# Side-chain replacements in a minibinder against an archaeal glutaredoxin family protein

The target is a glutaredoxin family protein from a Candidatus Bathyarchaeota archaeon.

Target sequence: METVIVDGTNTKNKVFLYTLSTCGWCKKLRELLSENSVRYEYMELDKATREDQLEAVEELKARKLPVAFPITVINDETVIQGFKKDELVGALGL

Starting binder sequence: GYKLKIKRLVKKIRKVAKKKGKEKEVEKMIKKFLKKVDKADEEEAMNRAANFAFEMSVELGDDDVLKEFQ

The predicted pose of the binder on its target:
């Protein structure tokens, strides 16, 4: 599974993003994280292998979540779907 | 502009759905998508369209849907 790590001095939380390369809200989310120096890892699902795409969709179905990117996973525990700035700021302590 | 891009996406999805014999199922999904887009500004409409293109590409097993929206 191919992912990209964006380094940052804020390592308070483990942050992983499911994104699409064509998604404006995904870009805004990454900008928010970078502006706050948050280290995060992300995947661009539209550029992933078919196998990785299917695995991601099956995981969303198992969690009863719609196919709606971006999706932020914080500390393998908290899931925030969409670009919800105030919720993201609160959850990450920004 | 963006409305034309969304119309082209929907046209492509319908064409692939017909080829795959999934017209009825996919048309329900298209109607749901268009209803939400109809209420949306450009930013929301385009983000919803990007997500729908991805979802349909996976559902139909066809990369041409994603290429249309790029």
């Amino acid at each position: 599974m191919e992912t990209v790590i964006v380094d940052g001095t804020n390592t308070k939380n483990k942050v992983f993003l499911y994104t699409l390369s064509t998604c404006g809200w995904c870009k805004k989310l990454r900008e928010l994280l970078s502006e706050n120096s948050v280290r995060y890892e992300y995947m661009e699902l539209d550029k992933a292998t078919r196998e990785d795409q299917l695995e991601a969709v099956e995981e969303l179905k198992a969690r009863k979540l719609p196919v709606a990117f971006p999706i932020t996973v914080i500390n393998d525990e908290t899931v925030i779907q969409g670009f919800k700035k105030d919720e993201l700021v609160g959850a990450l302590g920004l | 502009g963006y409305k034309l891009k969304i119309k082209r996406l929907v046209k492509k999805i319908r064409k692939v759905a017909k080829k795959k014999g999934k017209e009825k199922e996919v048309e329900k999904m298209i109607k749901k998508f268009l209803k939400k887009v109809d209420k949306a500004d450009e930013e929301e409409a385009m983000n919803r369209a990007a997500n729908f293109a991805f979802e349909m590409s996976v559902e139909l097993g066809d990369d041409d849907v994603l290429k249309e929206f790029q």

All structures and binding outcomes described here come from computed models of the complex, and none has been measured.

## The face of helix 3

With N to D at position 47 in place, the binder is predicted to match the starting design. In binder helix 3, N47 hydrogen bonds to the backbone of target G24 and W25. The similarly shaped aspartate keeps these bonds, adds another to target W25 and touches target C23, while binder E44 loses its packing on that tryptophan. The changes may offset one another, and the starting design remains the template, the best design so far, on which each new variant is built.

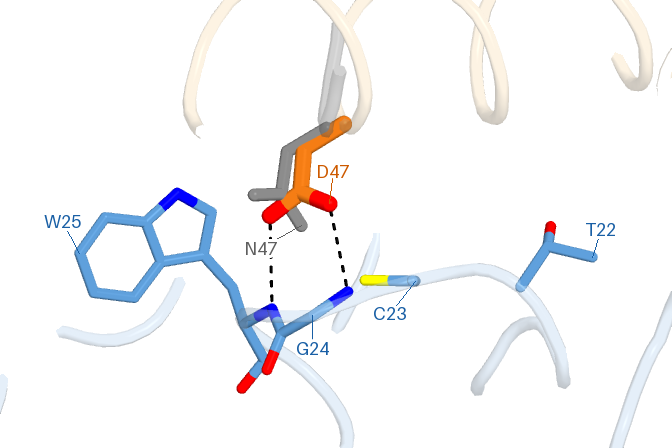
N to D at binder position 47 beside target T22, C23, G24 and W25, with the old side chain gray, the new one orange and target residues blue. The close-ups each come from a single predicted structure, whose polar contacts are dashed; the text goes by what most predictions agree on, which may be fewer bonds.

According to the structural model, N to D at position 51, a turn further along helix 3, increases binding. Both residues pack on target A68 and hydrogen bond to the backbone of target F69. Aspartate gives up packing on that phenylalanine, and binder N47 no longer packs on target G24, so the gain does not come with added contact. A charged carboxylate may simply accept a backbone hydrogen bond more strongly than a neutral amide. This variant becomes the template.

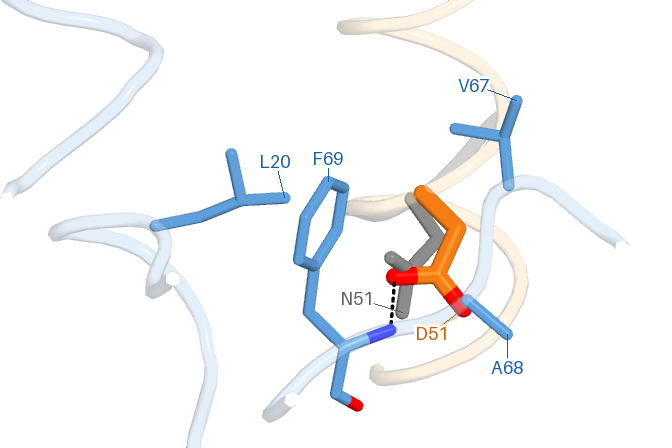
N to D at binder position 51, with target L20, V67, A68 and F69.

In the variant combining A to L at position 50 with V to A at position 58, predicted engagement of the target wanes. The larger L50 meets target L20 and C23 in place of T22, while A58 only grazes target V57, on which valine packed. Binder N47 also loses its bond to target G24. A new salt bridge from binder D63 to target R50 and a hydrogen bond from binder Q70 to target T22 evidently do not compensate, and the template is unchanged.

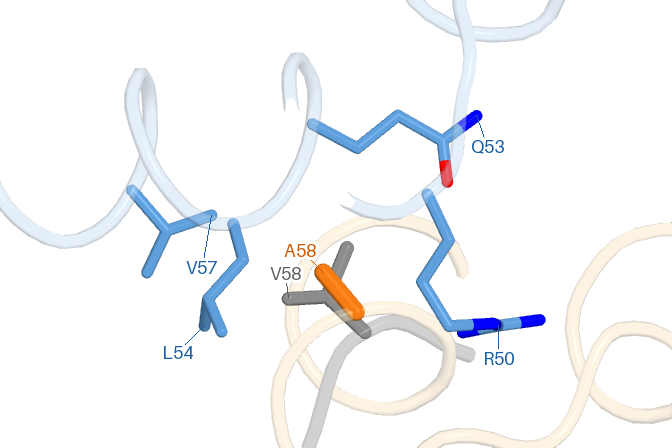
V to A at binder position 58, with target R50, Q53, L54 and V57.

The next variant, N to S at position 47 with F to E at position 69, registers a loss in computed affinity and is set aside. Serine seems too short to make the backbone bonds to target G24 and W25 that asparagine and aspartate both form. In the binder's terminal loop, E69 loses the phenylalanine's faint contact with target T22. The missing bonds are a plausible cause, although the replacements are not separated.

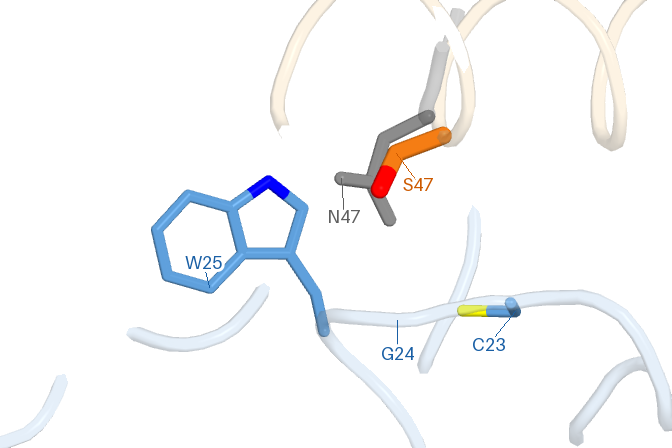
N to S at binder position 47, with target C23, G24 and W25.

With F to Q at position 54 and F to K at position 69, predicted affinity sinks far below that of the template, and no reliable complex emerges. In the template, binder F54 projects from helix 3 against target L20, L45, D46, Q53, V57, V67 and F69. This largely hydrophobic pocket would suit polar glutamine poorly, which makes position 54 a likelier cause than the peripheral position 69.

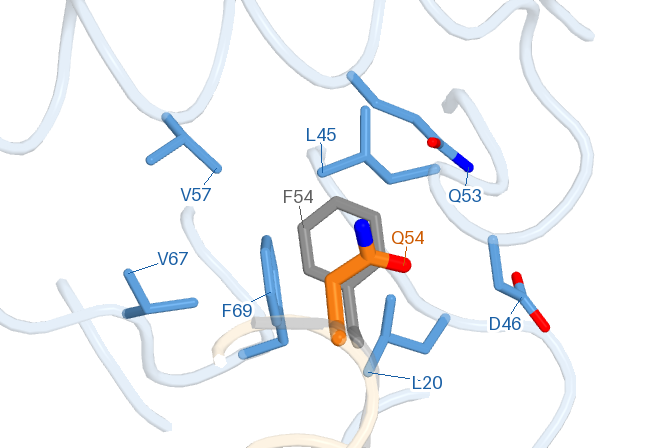
F to Q at binder position 54, with target L20, L45, D46, Q53, V57, V67 and F69.

## The interface rim and the central pocket

With D to S at position 62 in place, the binder appears in the model to match the template. Neither residue makes lasting contact with the target from this loop after helix 3, so removing the charge has little to act on. The template keeps D62.

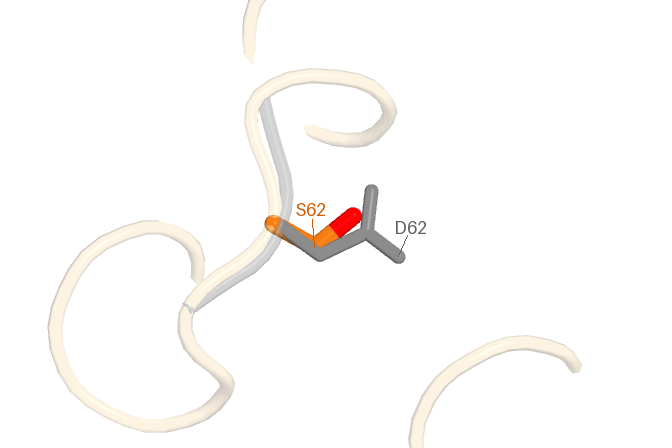
D to S at binder position 62, with no target residue near enough to be drawn.

According to the model, E to P at position 44 together with F to Y at position 69 decreases binding, and neither is retained. Proline loses the glutamate's packing on target W25, and tyrosine makes no stable contact. Binder E43 and N47 also lose interactions with that tryptophan, suggesting that proline, which cannot donate a backbone hydrogen bond, unsettles this end of helix 3.

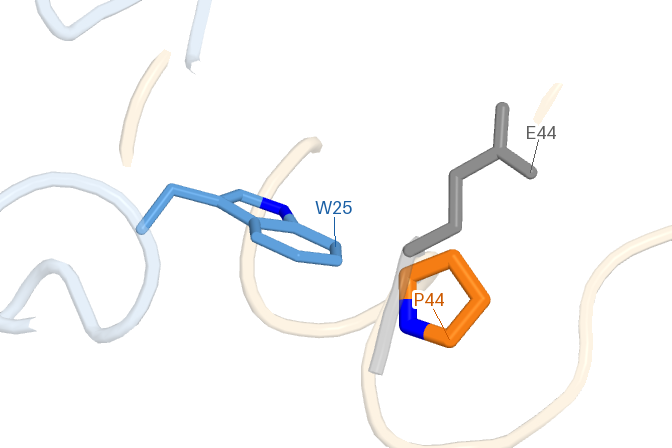
E to P at binder position 44, with target W25.

When D to Y at position 51 accompanies F to H at position 54, predicted engagement falls sharply, and the binder cannot be placed with confidence. Tyrosine puts a bulky ring where a compact carboxylate met the backbone of target F69. Histidine retains a ring for the hydrophobic pocket, but a smaller and more polar one. Either could be responsible, and both are discarded.

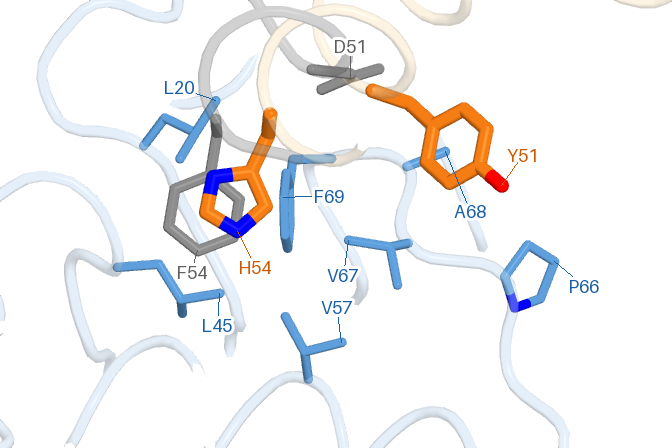
F to H at binder position 54 and D to Y at position 51, with target L20, L45, V57, V67, A68 and F69.

A variant with E to Y at position 43, D to A at position 51 and E to D at position 59 shows a loss in computed affinity and is dropped. Y43 bonds to the backbone of target G24 and W25 but forfeits the salt bridge with target K28. A51 lacks the bond to target F69, whereas D59 preserves the salt bridge with target K61. The lost interactions of the carboxylates at positions 43 and 51 may outweigh what tyrosine adds.

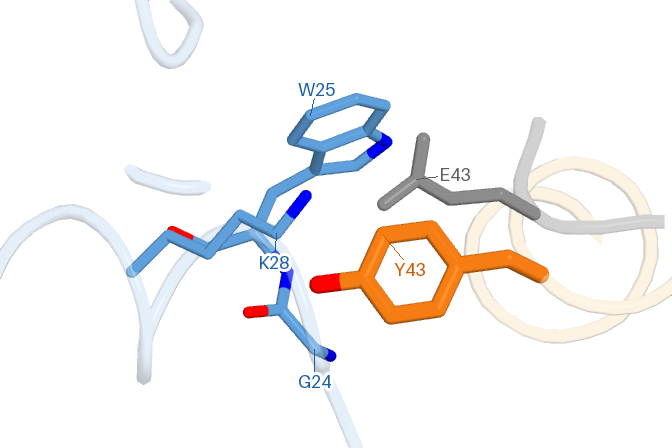
E to Y at binder position 43, with target G24, W25 and K28.

With F to N at position 54, F to Q at position 69 and Q to H at position 70, expected affinity drops well below the template's, leaving no dependable pose. The two loop residues had contacted only target T22. The larger disturbance is probably asparagine, which is too short and polar to fill the pocket that held binder F54.

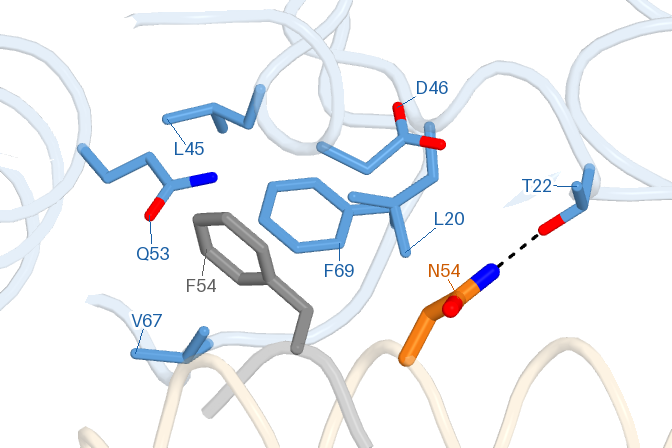
F to N at binder position 54, with target L20, L45, D46, Q53, V67 and F69.

With A to V at position 50, D to P at position 51 and V to R at position 58 in place, the binder is predicted to underperform the template severely. No trustworthy complex is available to explain why. Proline may distort helix 3 while removing the bond to target F69, valine adds bulk beside target T22, and arginine brings positive charge near target R50. None is carried forward.

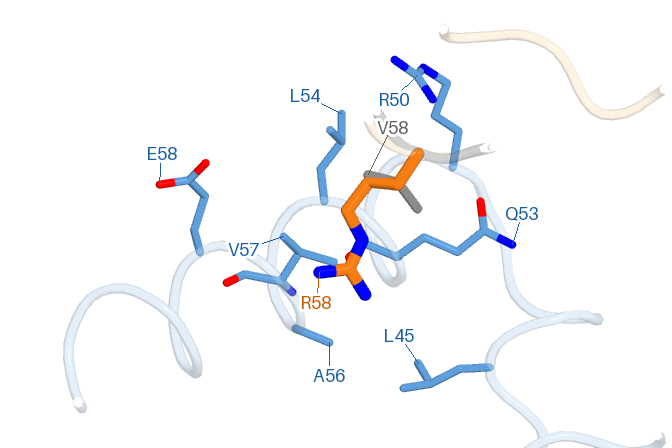
V to R at binder position 58, laid onto the earlier design's pose, with target R50, Q53, L54 and V57.

According to the model, R to F at position 48 leaves binding essentially unaffected. Both side chains pack on target W25 from helix 3, so this contact seems to need only a surface to rest against the indole ring, whether charged or aromatic. The template keeps R48.

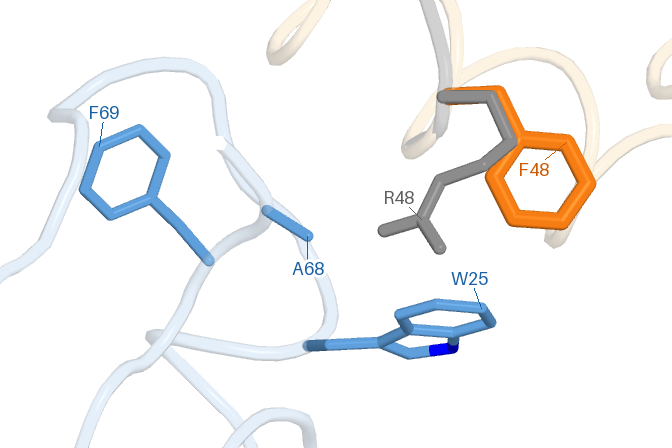
R to F at binder position 48, with target W25, A68 and F69.

For the variant with E to G at position 44, D to N at position 51 and F to S at position 54, predicted engagement collapses, and no credible pose is found. Glycine removes a side chain from target W25, and asparagine reverses the earlier gain. Since N51 supported a complex in the starting design, the pocket left largely empty by serine is a stronger suspect. The template stands.

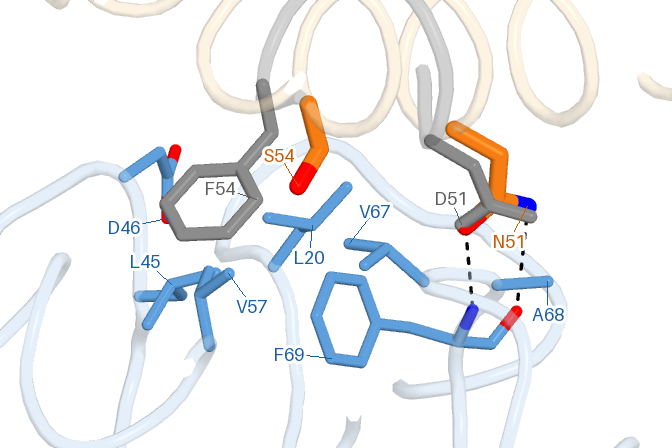
F to S at binder position 54 and D to N at position 51, with target L20, L45, V57, V67, A68 and F69.

## The C-terminal part of helix 3 and its surroundings

Pairing E to Y at position 55 with D to S at position 62 yields a gain in computed affinity. Glutamate packed only on target V67, whereas tyrosine also reaches target V57 and K61, presumably covering their nonpolar surfaces with its broad ring. Binder V58 gains packing on target Q53, and S62 just brushes target R50. Because S62 alone made no appreciable difference, tyrosine probably supplies the benefit. Both enter the template.

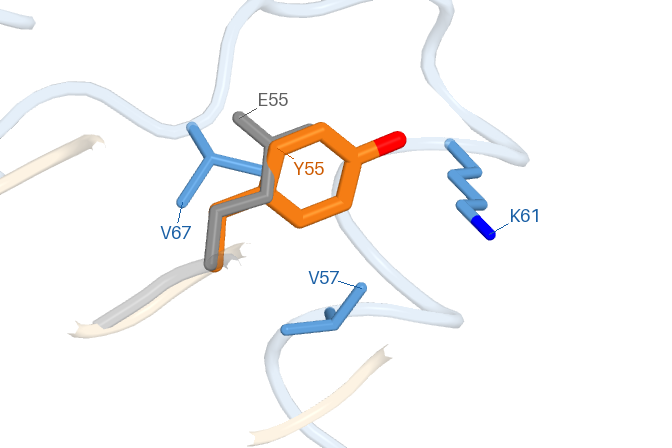
E to Y at binder position 55, with target V57, K61 and V67.

With V to A at position 37, K to R at position 67 and F to L at position 69, predicted affinity rises above the template's. Position 37 in helix 2 and position 67 in helix 4 have no persistent target contact before or after, and L69 touches target T22 more lightly than phenylalanine did. These contacts do not explain the gain. All three replacements join the template.

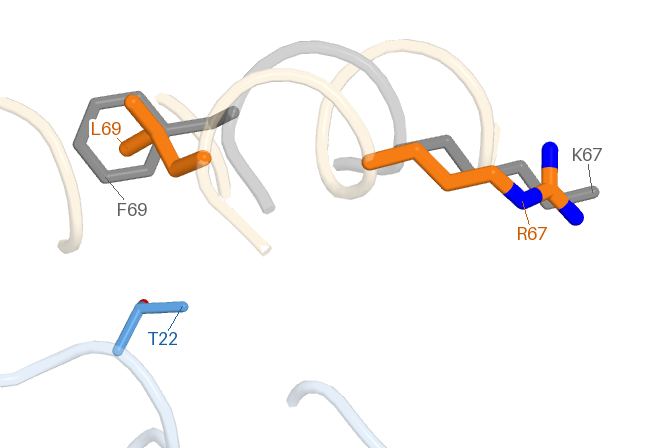
F to L at binder position 69 and K to R at position 67, with target T22.

With F to M at position 54 in place, the modelled binder falls far short of the template, which keeps F54. Methionine still packs on target L20, L45, Q53 and F69 but loses D46, V57 and V67. Binder E44 and N47 lose interactions with target W25, and binder E59 comes near the like charge of target E58. This lone replacement suggests that hydrophobicity is insufficient, and that the pocket needs the breadth and rigidity of a phenyl ring.

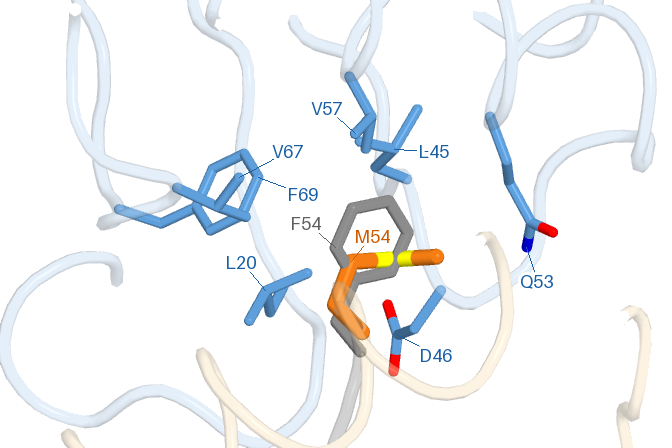
F to M at binder position 54, with target L20, L45, D46, Q53, V57, V67 and F69.

According to the model, S to G at position 57 with G to Q at position 61 increases binding, and both pass into the template. These positions, in helix 3 and the following loop, only skim target R50 before and after. That arginine, however, exchanges its hydrogen bond to the backbone of binder V58 for a salt bridge with binder D63. The ion pair may help, although it also appeared in the weaker variant carrying L50 and A58.

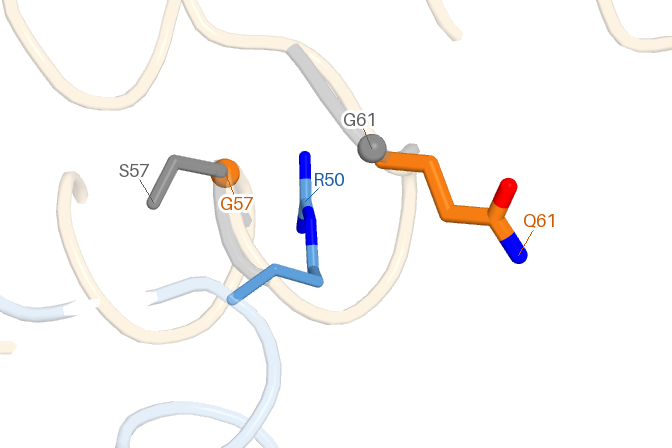
G to Q at binder position 61 and S to G at position 57, with target R50.

When F to M at position 54 is combined with Y to E at position 55, predicted engagement wanes steeply. Methionine here misses target Q53, V57 and V67, and glutamate retains only target V67 of the tyrosine's partners. Methionine alone already caused a large loss, so the share due to glutamate is uncertain. Neither is kept.

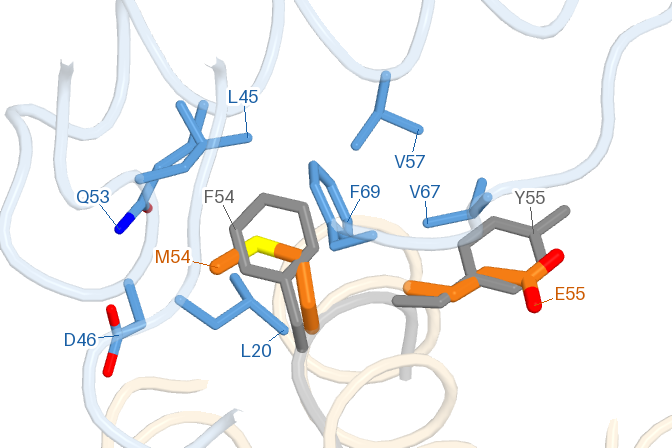
F to M at binder position 54 and Y to E at position 55, with target L20, L45, Q53, V57, V67 and F69.

A variant with D to M at position 51, Y to L at position 55 and L to V at position 66 gives a loss in computed affinity and is not adopted. M51 packs more widely, on target C23, W25, A68 and F69, but lacks the backbone bond. L55 no longer reaches target V57 or K61, while V66 in helix 4 still packs on target D46. New bonds from binder Q61 and Q70 to target R50 and D46 apparently do not offset these losses.

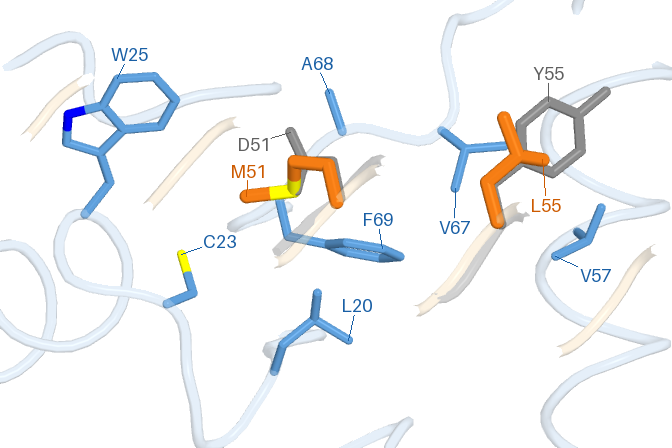
D to M at binder position 51 and Y to L at position 55, with target C23, W25, V57, V67, A68 and F69.

## The interface as a whole

The best design is the template established with G57 and Q61, which also carries A37, D51, Y55, S62, R67 and L69. Its interface is modelled with confidence, and its predicted binding is far stronger than that of the starting design.

Final binder sequence: GYKLKIKRLVKKIRKVAKKKGKEKEVEKMIKKFLKKADKADEEEAMNRAADFAFYMGVELQSDDVLRELQ

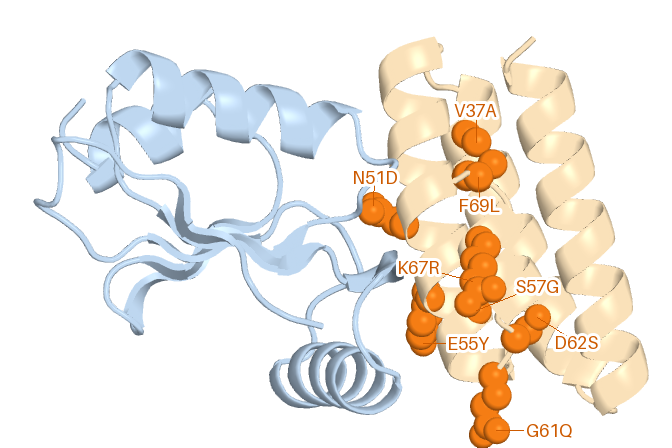
The final complex, with the target pale blue, the binder pale orange and side chains that differ from the start as orange spheres.

The predictions favor a binder whose helix 3 places F54 in the pocket lined by target L20, L45, V57, V67 and F69. Every variant lacking this ring fares far worse. Beside it, they favor aspartate at binder position 51 to bond with the backbone of target F69, and tyrosine at position 55 to cover target V57, K61 and V67. Asparagine or aspartate at binder position 47 suits the backbone of target G24 and W25.

Around this core, the favored design keeps a small A50 against target T22 and a hydrophobic V58 against target V57. Its acidic E43, E59 and D63 pair with target K28, K61 and R50, respectively, though their separate contributions are untested. Binder positions 48 and 62 tolerate the replacements tried. The predictions argue against polar or flexible substitutes for binder F54 and, less directly, against proline in helix 3 or giving up the backbone hydrogen bonds made from positions 47 and 51.